The target is Virulence factor domain-containing protein, from Bacteria, possibly a single domain of it.

Target sequence: MLKKILVYWRDIPSQVIVQRGRRREKVMLSDRFQQAIDRAAMRAGKGGSGPYLAEWRRETTTVNAAGELREIARAEARRFEEAFSDERLEALIKSHGRGVVGEADEKQRFSSAERLAKDGKAGG

Starting minibinder sequence: MSKEIKEMLEEIQYYMMLGQNEDLEEAMLAFVKIITEEQKKEIYKEFKKNGTILEKILFEKLKKVYEENN

The predicted pose of the binder on its target:
Amino acid sequence: MLKKILVYWRDIPSQVIVQRGRRREKVMLSDRFQQAIDRAAMRAGKGGSGPYLAEWRRETTTVNAAGELREIARAEARRFEEAFSDERLEALIKSHGRGVVGEADEKQRFSSAERLAKDGKAGG
Amino acid sequence: MSKEIKEMLEEIQYYMMLGQNEDLEEAMLAFVKIITEEQKKEIYKEFKKNGTILEKILFEKLKKVYEENN
């Protein structure tokens, strides 16, 4: 059992952390994500220290995955890189870092995507 | 910038993002005592010039910790 920790500024992802016991591996998403967070924060008027920091959040899930922590983290980061086109990030920036209506539905779809990725790996 | 310095800065940023203030303060104190004057100048220059909002906040906090200990 390992913990997968996804760090976001509002709805823009920033980094993936995987943890098994005391061992932890972190993968930062590419610069376009960090730039998108900054642009979204500036558009939202959240560029000041307190308001900016208050919008960071994390999502923790427990997953059954075998293998090296670094490779698991890198694979997850690749999924974010592929799922978030420059156009999708631009839309998030214009929406001040907020995703689509129905945030709960988006989380539910994430869980389904994890199942699909697991099925695809088993097929490989 | 060395891999060790980058890793220390990433850990400090993580504590800032999570609001773990005691860990943040401890990590910043350890950091400012370890870096050389040359490394300090390089970090200040980089964060001031090209820093994200998070890095600029970190710069201001590290600057205050350094001044308080010198």

All structures and binding outcomes here are computed predictions, not laboratory measurements.

Trial 1. In the starting binder, M17 rests against target W56, T52 lies against target D38, and N21 has no lasting contact. How does M17V/N21V/T52F change binding?

Result: It sharply erodes predicted binding. The variant cannot be placed reliably on the target, and no single change can be blamed. The starting design remains the parent, meaning the best design so far, on which each trial builds.

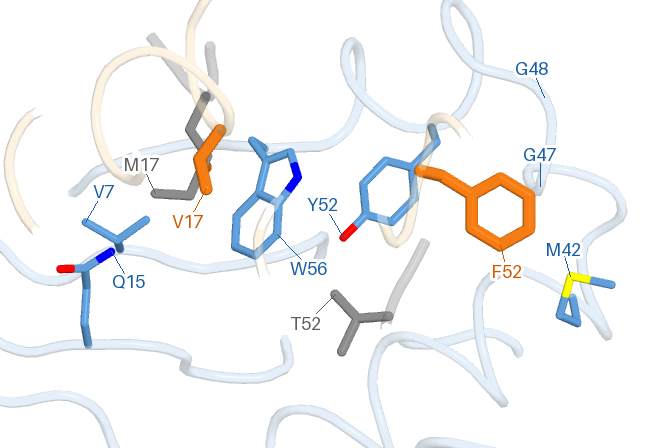
M17V and T52F on the parent's pose near target M42, Y52 and W56, with old side chains gray, new ones orange and target residues blue. Throughout, dashed lines are the polar contacts of just the one model drawn; the discussion ignores those that don't recur across predictions.

Trial 2. Binder M16 grazes target L53, L18 leans on target R58, and I57 nestles against target S49, Y52 and L53. What is your best estimate: does M16L/L18Y/I57L strengthen, weaken or preserve binding?

Result: It weakens binding, by this prediction, and the parent stays. No dependable bound arrangement emerges. The new side chains are all largely hydrophobic, so a mismatch of shape may be responsible.

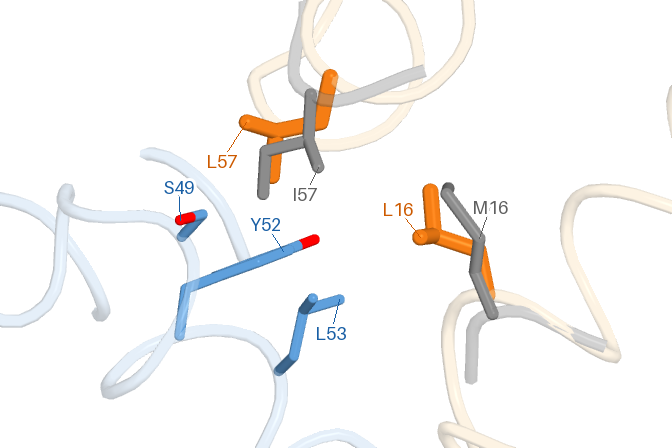
I57L and M16L beside target S49, Y52 and L53.

Trial 3. On binder helix 1, E11 brushes target K26, while M17 and L18 meet target W56 and R58, respectively. Were the binder to carry E11D/M17V/L18F, how would it fare against the parent?

Result: It is predicted to bind better, and all three changes carry forward. D11 forms a salt bridge with target K26, V17 stays against target W56, and F18 spreads over target V7, W56, R57 and R58. Binder L54 also reaches target W56. Both charge pairing and broader packing may help, though their shares cannot be separated.

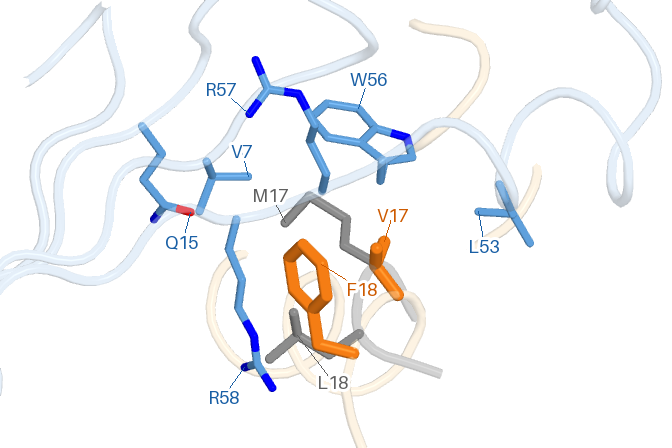
L18F and M17V with target V7, W56, R57 and R58.

Trial 4. Binder F18 now covers target V7, W56, R57 and R58. How does F18W alter binding?

Result: It erodes predicted binding, so F18 stays. The variant has no convincing placement, perhaps because tryptophan's double ring is too bulky for this patch.

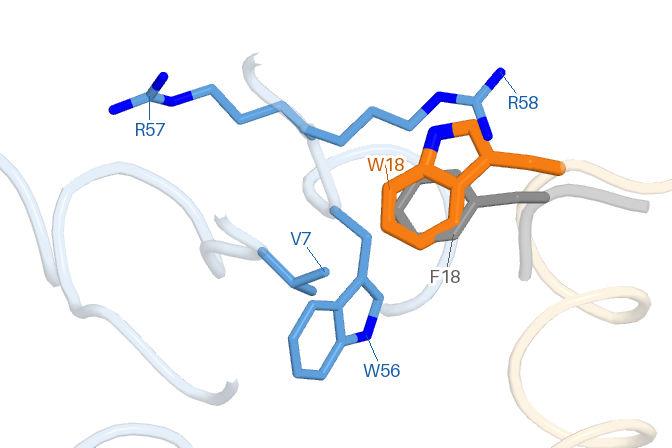
F18W beside target V7, W56, R57 and R58.

Trial 5. Q20, in the loop after binder helix 1, has no consistent target partner. Would you estimate that Q20E strengthens, weakens or preserves binding?

Result: It roughly preserves predicted binding and is not adopted. E20 finds no partner either, which may be why the added negative charge matters little.

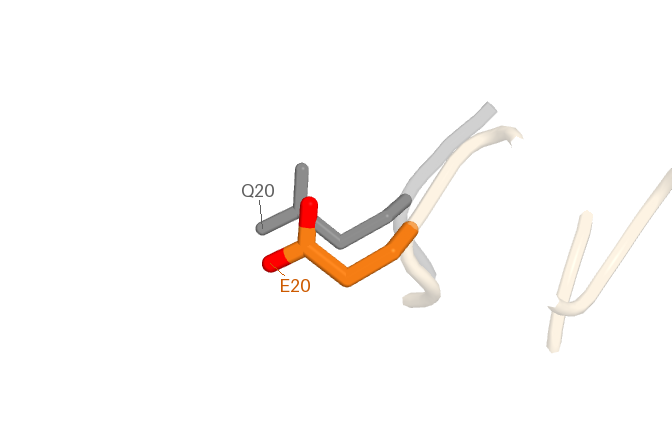
Q20E, with no target residue near enough to draw.

Trial 6. L24, on binder helix 2, makes no sustained contact with the target. With L24F, how would the binder compare with the parent?

Result: It is expected to bind better and becomes the parent. F24 also stays off the target, but binder E10 gains a salt bridge with target K26. The ring might adjust how the binder's helices sit together; its own contacts do not explain the gain.

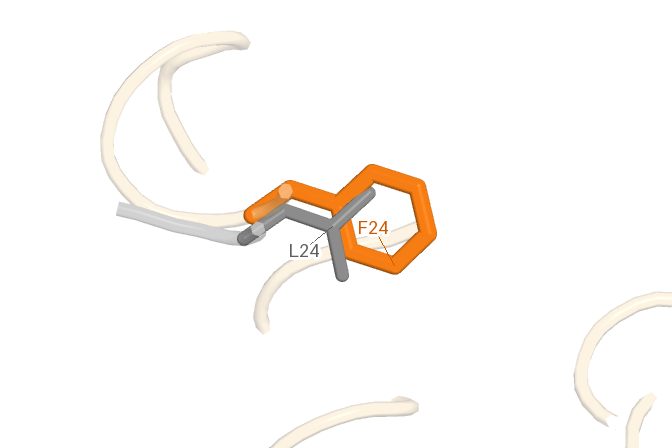
L24F, with no target residue within drawing distance.

Trial 7. Binder loop residue T52 only skims target Q34 and D38. Briefly, what does T52F alone do to binding?

Result: It greatly erodes modelled binding and is set aside. No reliable complex is predicted. In this parent, the loop may be unable to accommodate a large ring in place of threonine.

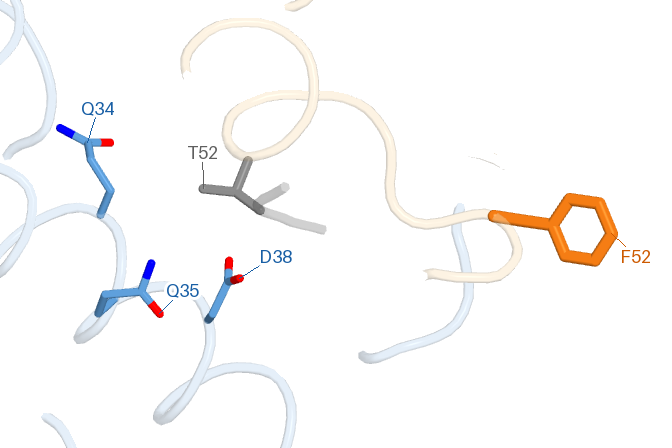
T52F overlaid on the parent's pose, near target Q34, Q35 and D38.

Trial 8. Binder E10 pairs with target K26 and touches target M28, F18 covers target V7 and W56 through R58, and L54 meets target Y52 and W56. By your estimate, does E10K/F18D/L54V strengthen, weaken or preserve binding?

Result: It weakens predicted binding severely, and the parent stands. The binder shifts: K10 pairs with target D31, D18 lies against target V7 and I17, and V54 retains only target Y52. Binder D11 loses its bridge to target K26, Y14 trades target I17 and R58 for Q15 and M28, and binder Q20 hydrogen-bonds to target R24. Reversing a charge near lysine and putting an acid on a hydrophobic patch are both plausible costs.

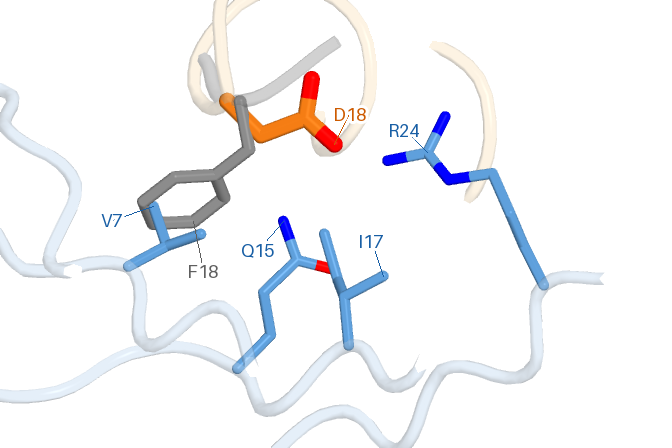
F18D with the parent overlaid on the new pose, near target V7, Q15, I17 and R24.

Trial 9. Binder Y14 touches target I17 and hydrogen-bonds to target R58, while F18 covers target V7 and W56 through R58. Binder I53 fits against target D38, M42 and Y52, its backbone hydrogen-bonded to that aspartate. Were the binder to carry Y14F/F18Y/I53R, how would it fare?

Result: It is predicted to fare far worse than the parent, which is kept. No trustworthy placement emerges. A long, charged arginine may suit target M42 and Y52 poorly, but the aromatic changes could also contribute.

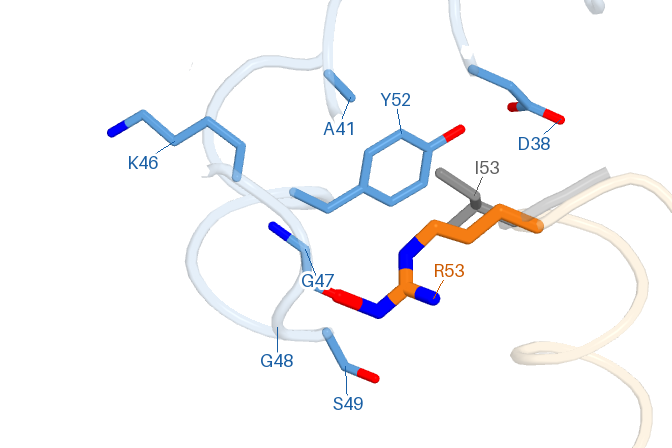
I53R among target D38, A41, S49 and Y52.

Trial 10. Binder E7 grazes target K26, D11 forms a salt bridge with it, and F18 lies across target V7 and W56 through R58. How does E7R/D11E/F18L change binding?

Result: It erodes computed binding heavily, and nothing carries forward. R7 has no stable contact, E11 keeps the bridge, and L18 touches only target R58. Binder E10 loses target K26 and M28, and binder L54 loses target W56. This thinner interface probably accounts for the drop, without singling out a change.

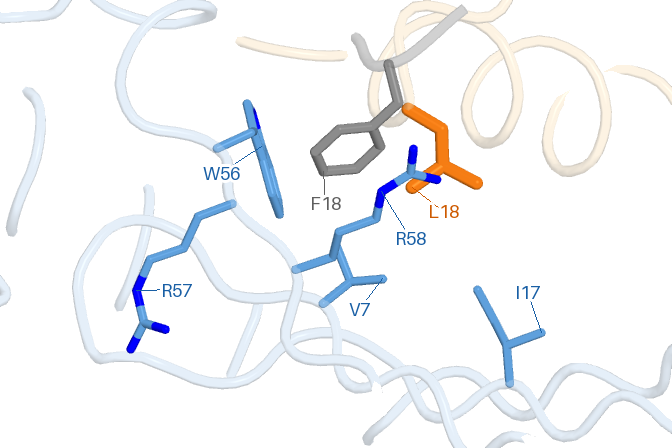
F18L near target V7, I17, W56, R57 and R58.

Trial 11. Binder E10 has a salt bridge with target K26 and rests on target M28. Do you expect E10F to strengthen, weaken or preserve binding?

Result: It weakens binding, by this prediction, so E10 stays. F10 still meets target M28 but cannot pair with the lysine, suggesting that hydrophobic contact does not replace a polar interaction here.

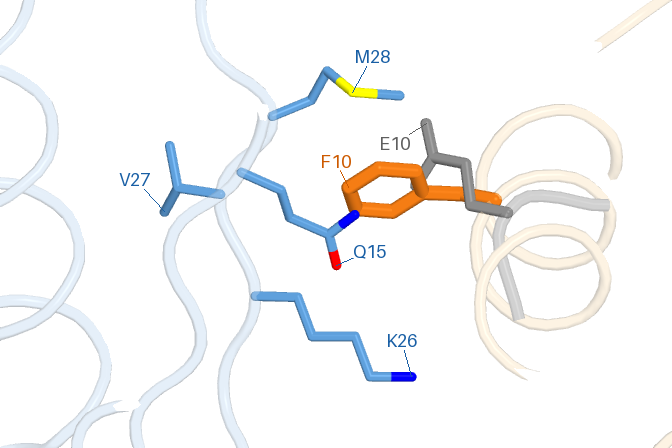
E10F beside target Q15, K26, V27 and M28.

Trial 12. Binder E10 again starts in contact with target K26 and M28. How would a binder carrying E10S compare with the parent?

Result: Its predicted binding is on par, and the parent is retained. S10 hydrogen-bonds to target K26, including through the backbone. A neutral polar link can apparently stand in for the salt bridge.

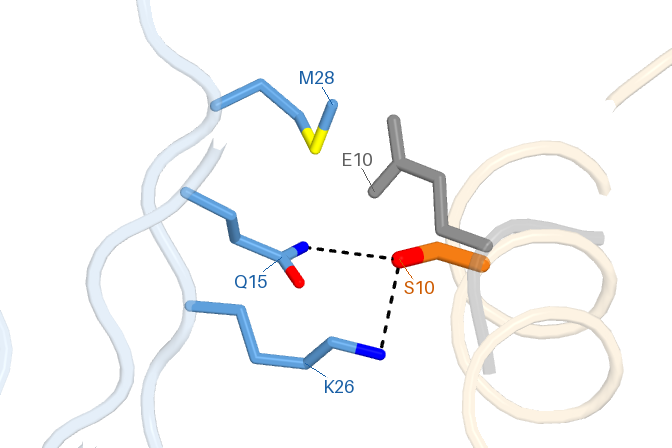
E10S beside target Q15, K26 and M28.

Trial 13. Binder F18 spans target V7 and W56 through R58, K49 on helix 3 has no regular target contact, and T52 brushes target Q34 and D38. In short, how does F18L/K49L/T52F affect binding?

Result: It boosts predicted binding, giving a new parent. F52 lies along the target helix at D31, Q34, Q35 and D38, L18 keeps only target R58, and L49 remains off the interface. Binder M16 settles against target L53, while E10 loses target K26 and M28. Since T52F alone is strongly disfavored in trial 7, the accompanying changes may let the ring find its place, though the contacts do not show how.

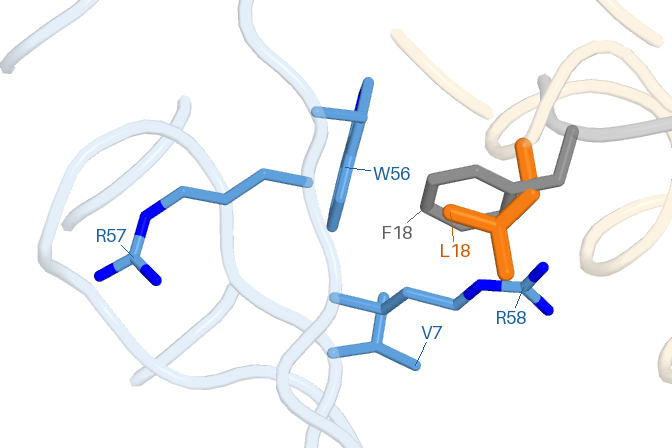
F18L with target V7, W56, R57 and R58.

Trial 14. I57, on binder helix 4, sits against target S49, Y52 and L53. What is your estimate for I57V: stronger, weaker or unchanged binding?

Result: Much weaker, by this prediction, so I57 remains. The variant has no well-defined position on the target. Valine is just one carbon smaller, which suggests this largely hydrophobic patch needs isoleucine's full reach.

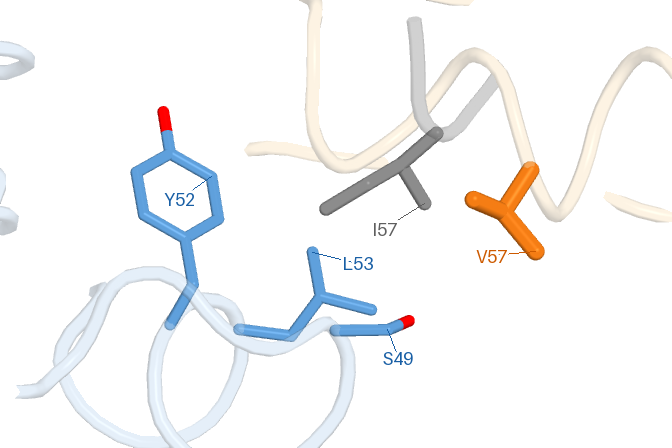
I57V overlaid on the parent's pose, beside target S49, Y52 and L53.

Trial 15. On the same binder helix, I53 contacts target D38, M42 and Y52, with a backbone hydrogen bond to the aspartate. Were the binder to carry I53V, how would it fare?

Result: It is expected to bind far worse than the parent and is dropped. No credible bound structure emerges. Valine could make the same backbone bond, so lost side-chain packing is the likelier cause.

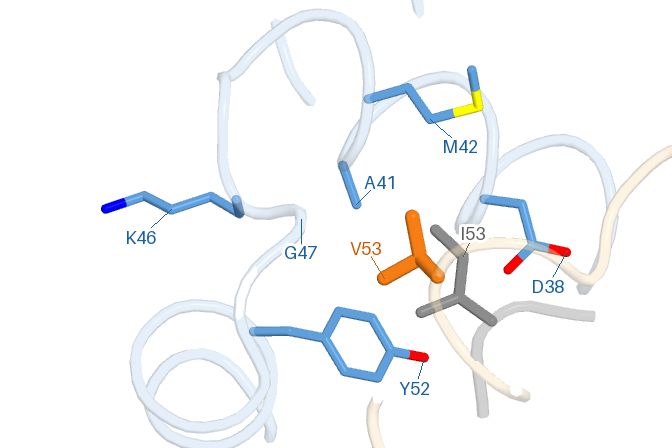
I53V among target D38, A41, M42 and Y52.

Trial 16. Binder F52 lies along target D31, Q34, Q35 and D38. What does F52S do to binding?

Result: It erodes modelled binding, and F52 is kept. S52 reaches only target Q34. Although this target helix is polar, its side-chain carbons probably offer a surface that a broad ring covers better than serine can.

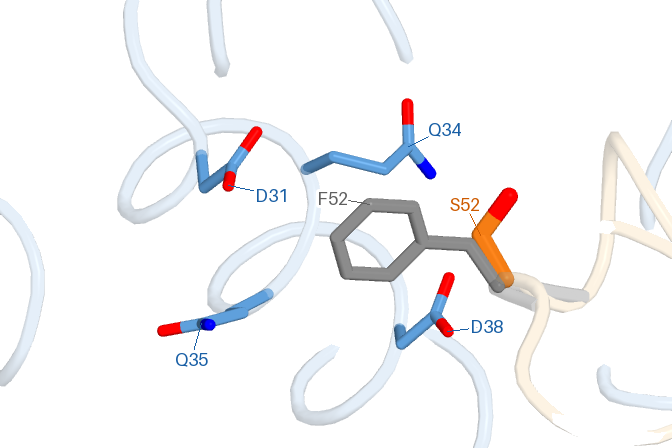
F52S beside target D31, Q34, Q35 and D38.

Trial 17. Binder V17 presses against target W56. Would you judge that V17L strengthens, weakens or preserves binding?

Result: It weakens predicted binding, so V17 stays. L17 still meets target W56, but neighboring binder M16 loses target L53. The longer side chain may hold this end of helix 1 away from the target.

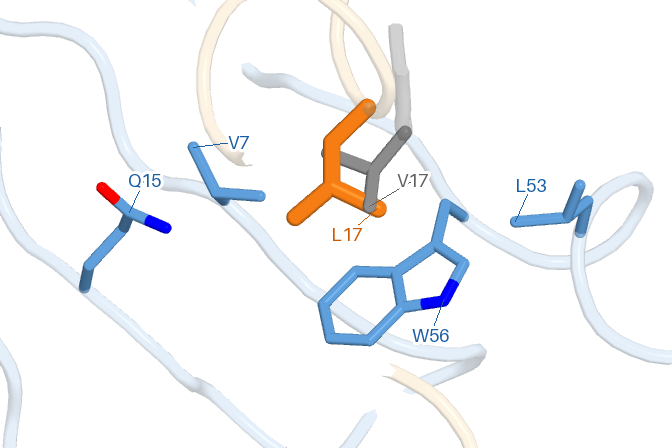
V17L near target V7, Q15, L53 and W56.

Trial 18. Binder F52 covers target D31, Q34, Q35 and D38, I57 meets target S49, Y52 and L53, and K61 on helix 4 just reaches that leucine. How would F52H/I57E/K61W fare relative to the parent?

Result: Far worse, in the prediction, and the parent is unchanged. The variant cannot be positioned with confidence. Placing glutamate against target Y52 and L53 is a plausible cost, though this trial does not isolate it.

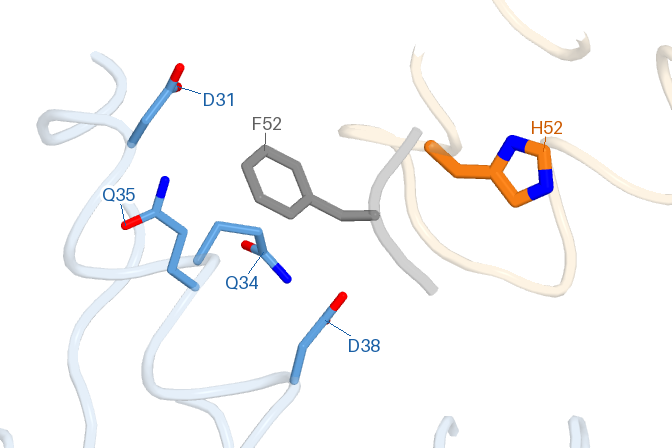
F52H overlaid on the parent's pose, near target D31, Q34, Q35 and D38.

Trial 19. Y14, on binder helix 1, rests on target I17 and R24 and hydrogen-bonds to target R58. How does Y14T change binding?

Result: It boosts predicted binding and is kept. T14 hydrogen-bonds to target Q15 and nestles against target Q15 and K26. Binder E10 regains its salt bridge with target K26, and L18 adds a backbone hydrogen bond to target R58. The smaller polar side chain may let helix 1 sit more snugly on the target's strands.

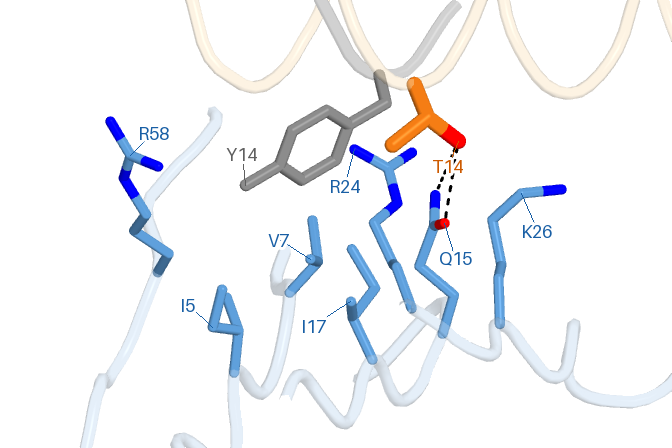
Y14T among target Q15, I17, R24, K26 and R58.

The best design overall comes from trial 19. It carries E11D/Y14T/M17V/L24F/K49L/T52F, has a confidently modelled interface, and is predicted to bind far better than the start.

Final sequence: MSKEIKEMLEDIQTYMVLGQNEDFEEAMLAFVKIITEEQKKEIYKEFKLNGFILEKILFEKLKKVYEENN

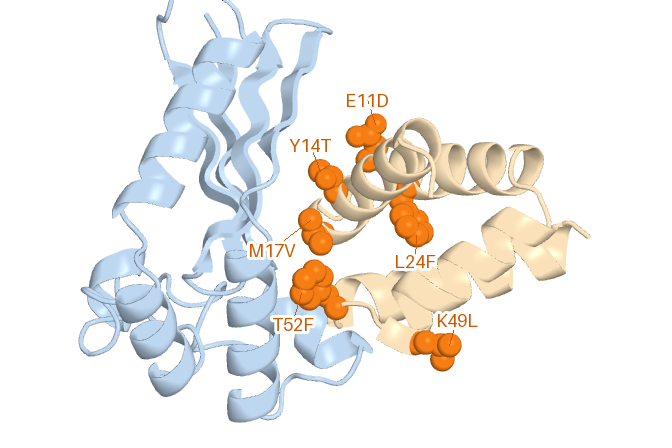
The whole final complex, with the target pale blue, the binder pale orange and side chains that differ from the start as orange spheres.

For this target, the predictions favor a hydrophobic face on binder helix 4: I53 against target D38, M42 and Y52, L54 against target Y52 and W56, and I57 against target S49, Y52 and L53. In the adjoining loop, they favor F52 along the target helix, but this is seen only alongside binder L18 and L49. Away from the interface, binder F24 is preferred to leucine.

On binder helix 1, they favor polar partners for target K26, with glutamate or serine at position 10 and an acid at 11. They also favor a small, hydrogen-bonding threonine at 14 facing target Q15, a compact valine at 17 on target W56, and, depending on the other changes, leucine or phenylalanine at 18 beside target R58.

The predictions argue against shortening binder I53 or I57 to valine, and against phenylalanine at 10, leucine at 17, tryptophan at 18 or serine at 52. Charged side chains at binder positions 18, 53 and 57 also look unfavorable, although each is tested only together with other changes.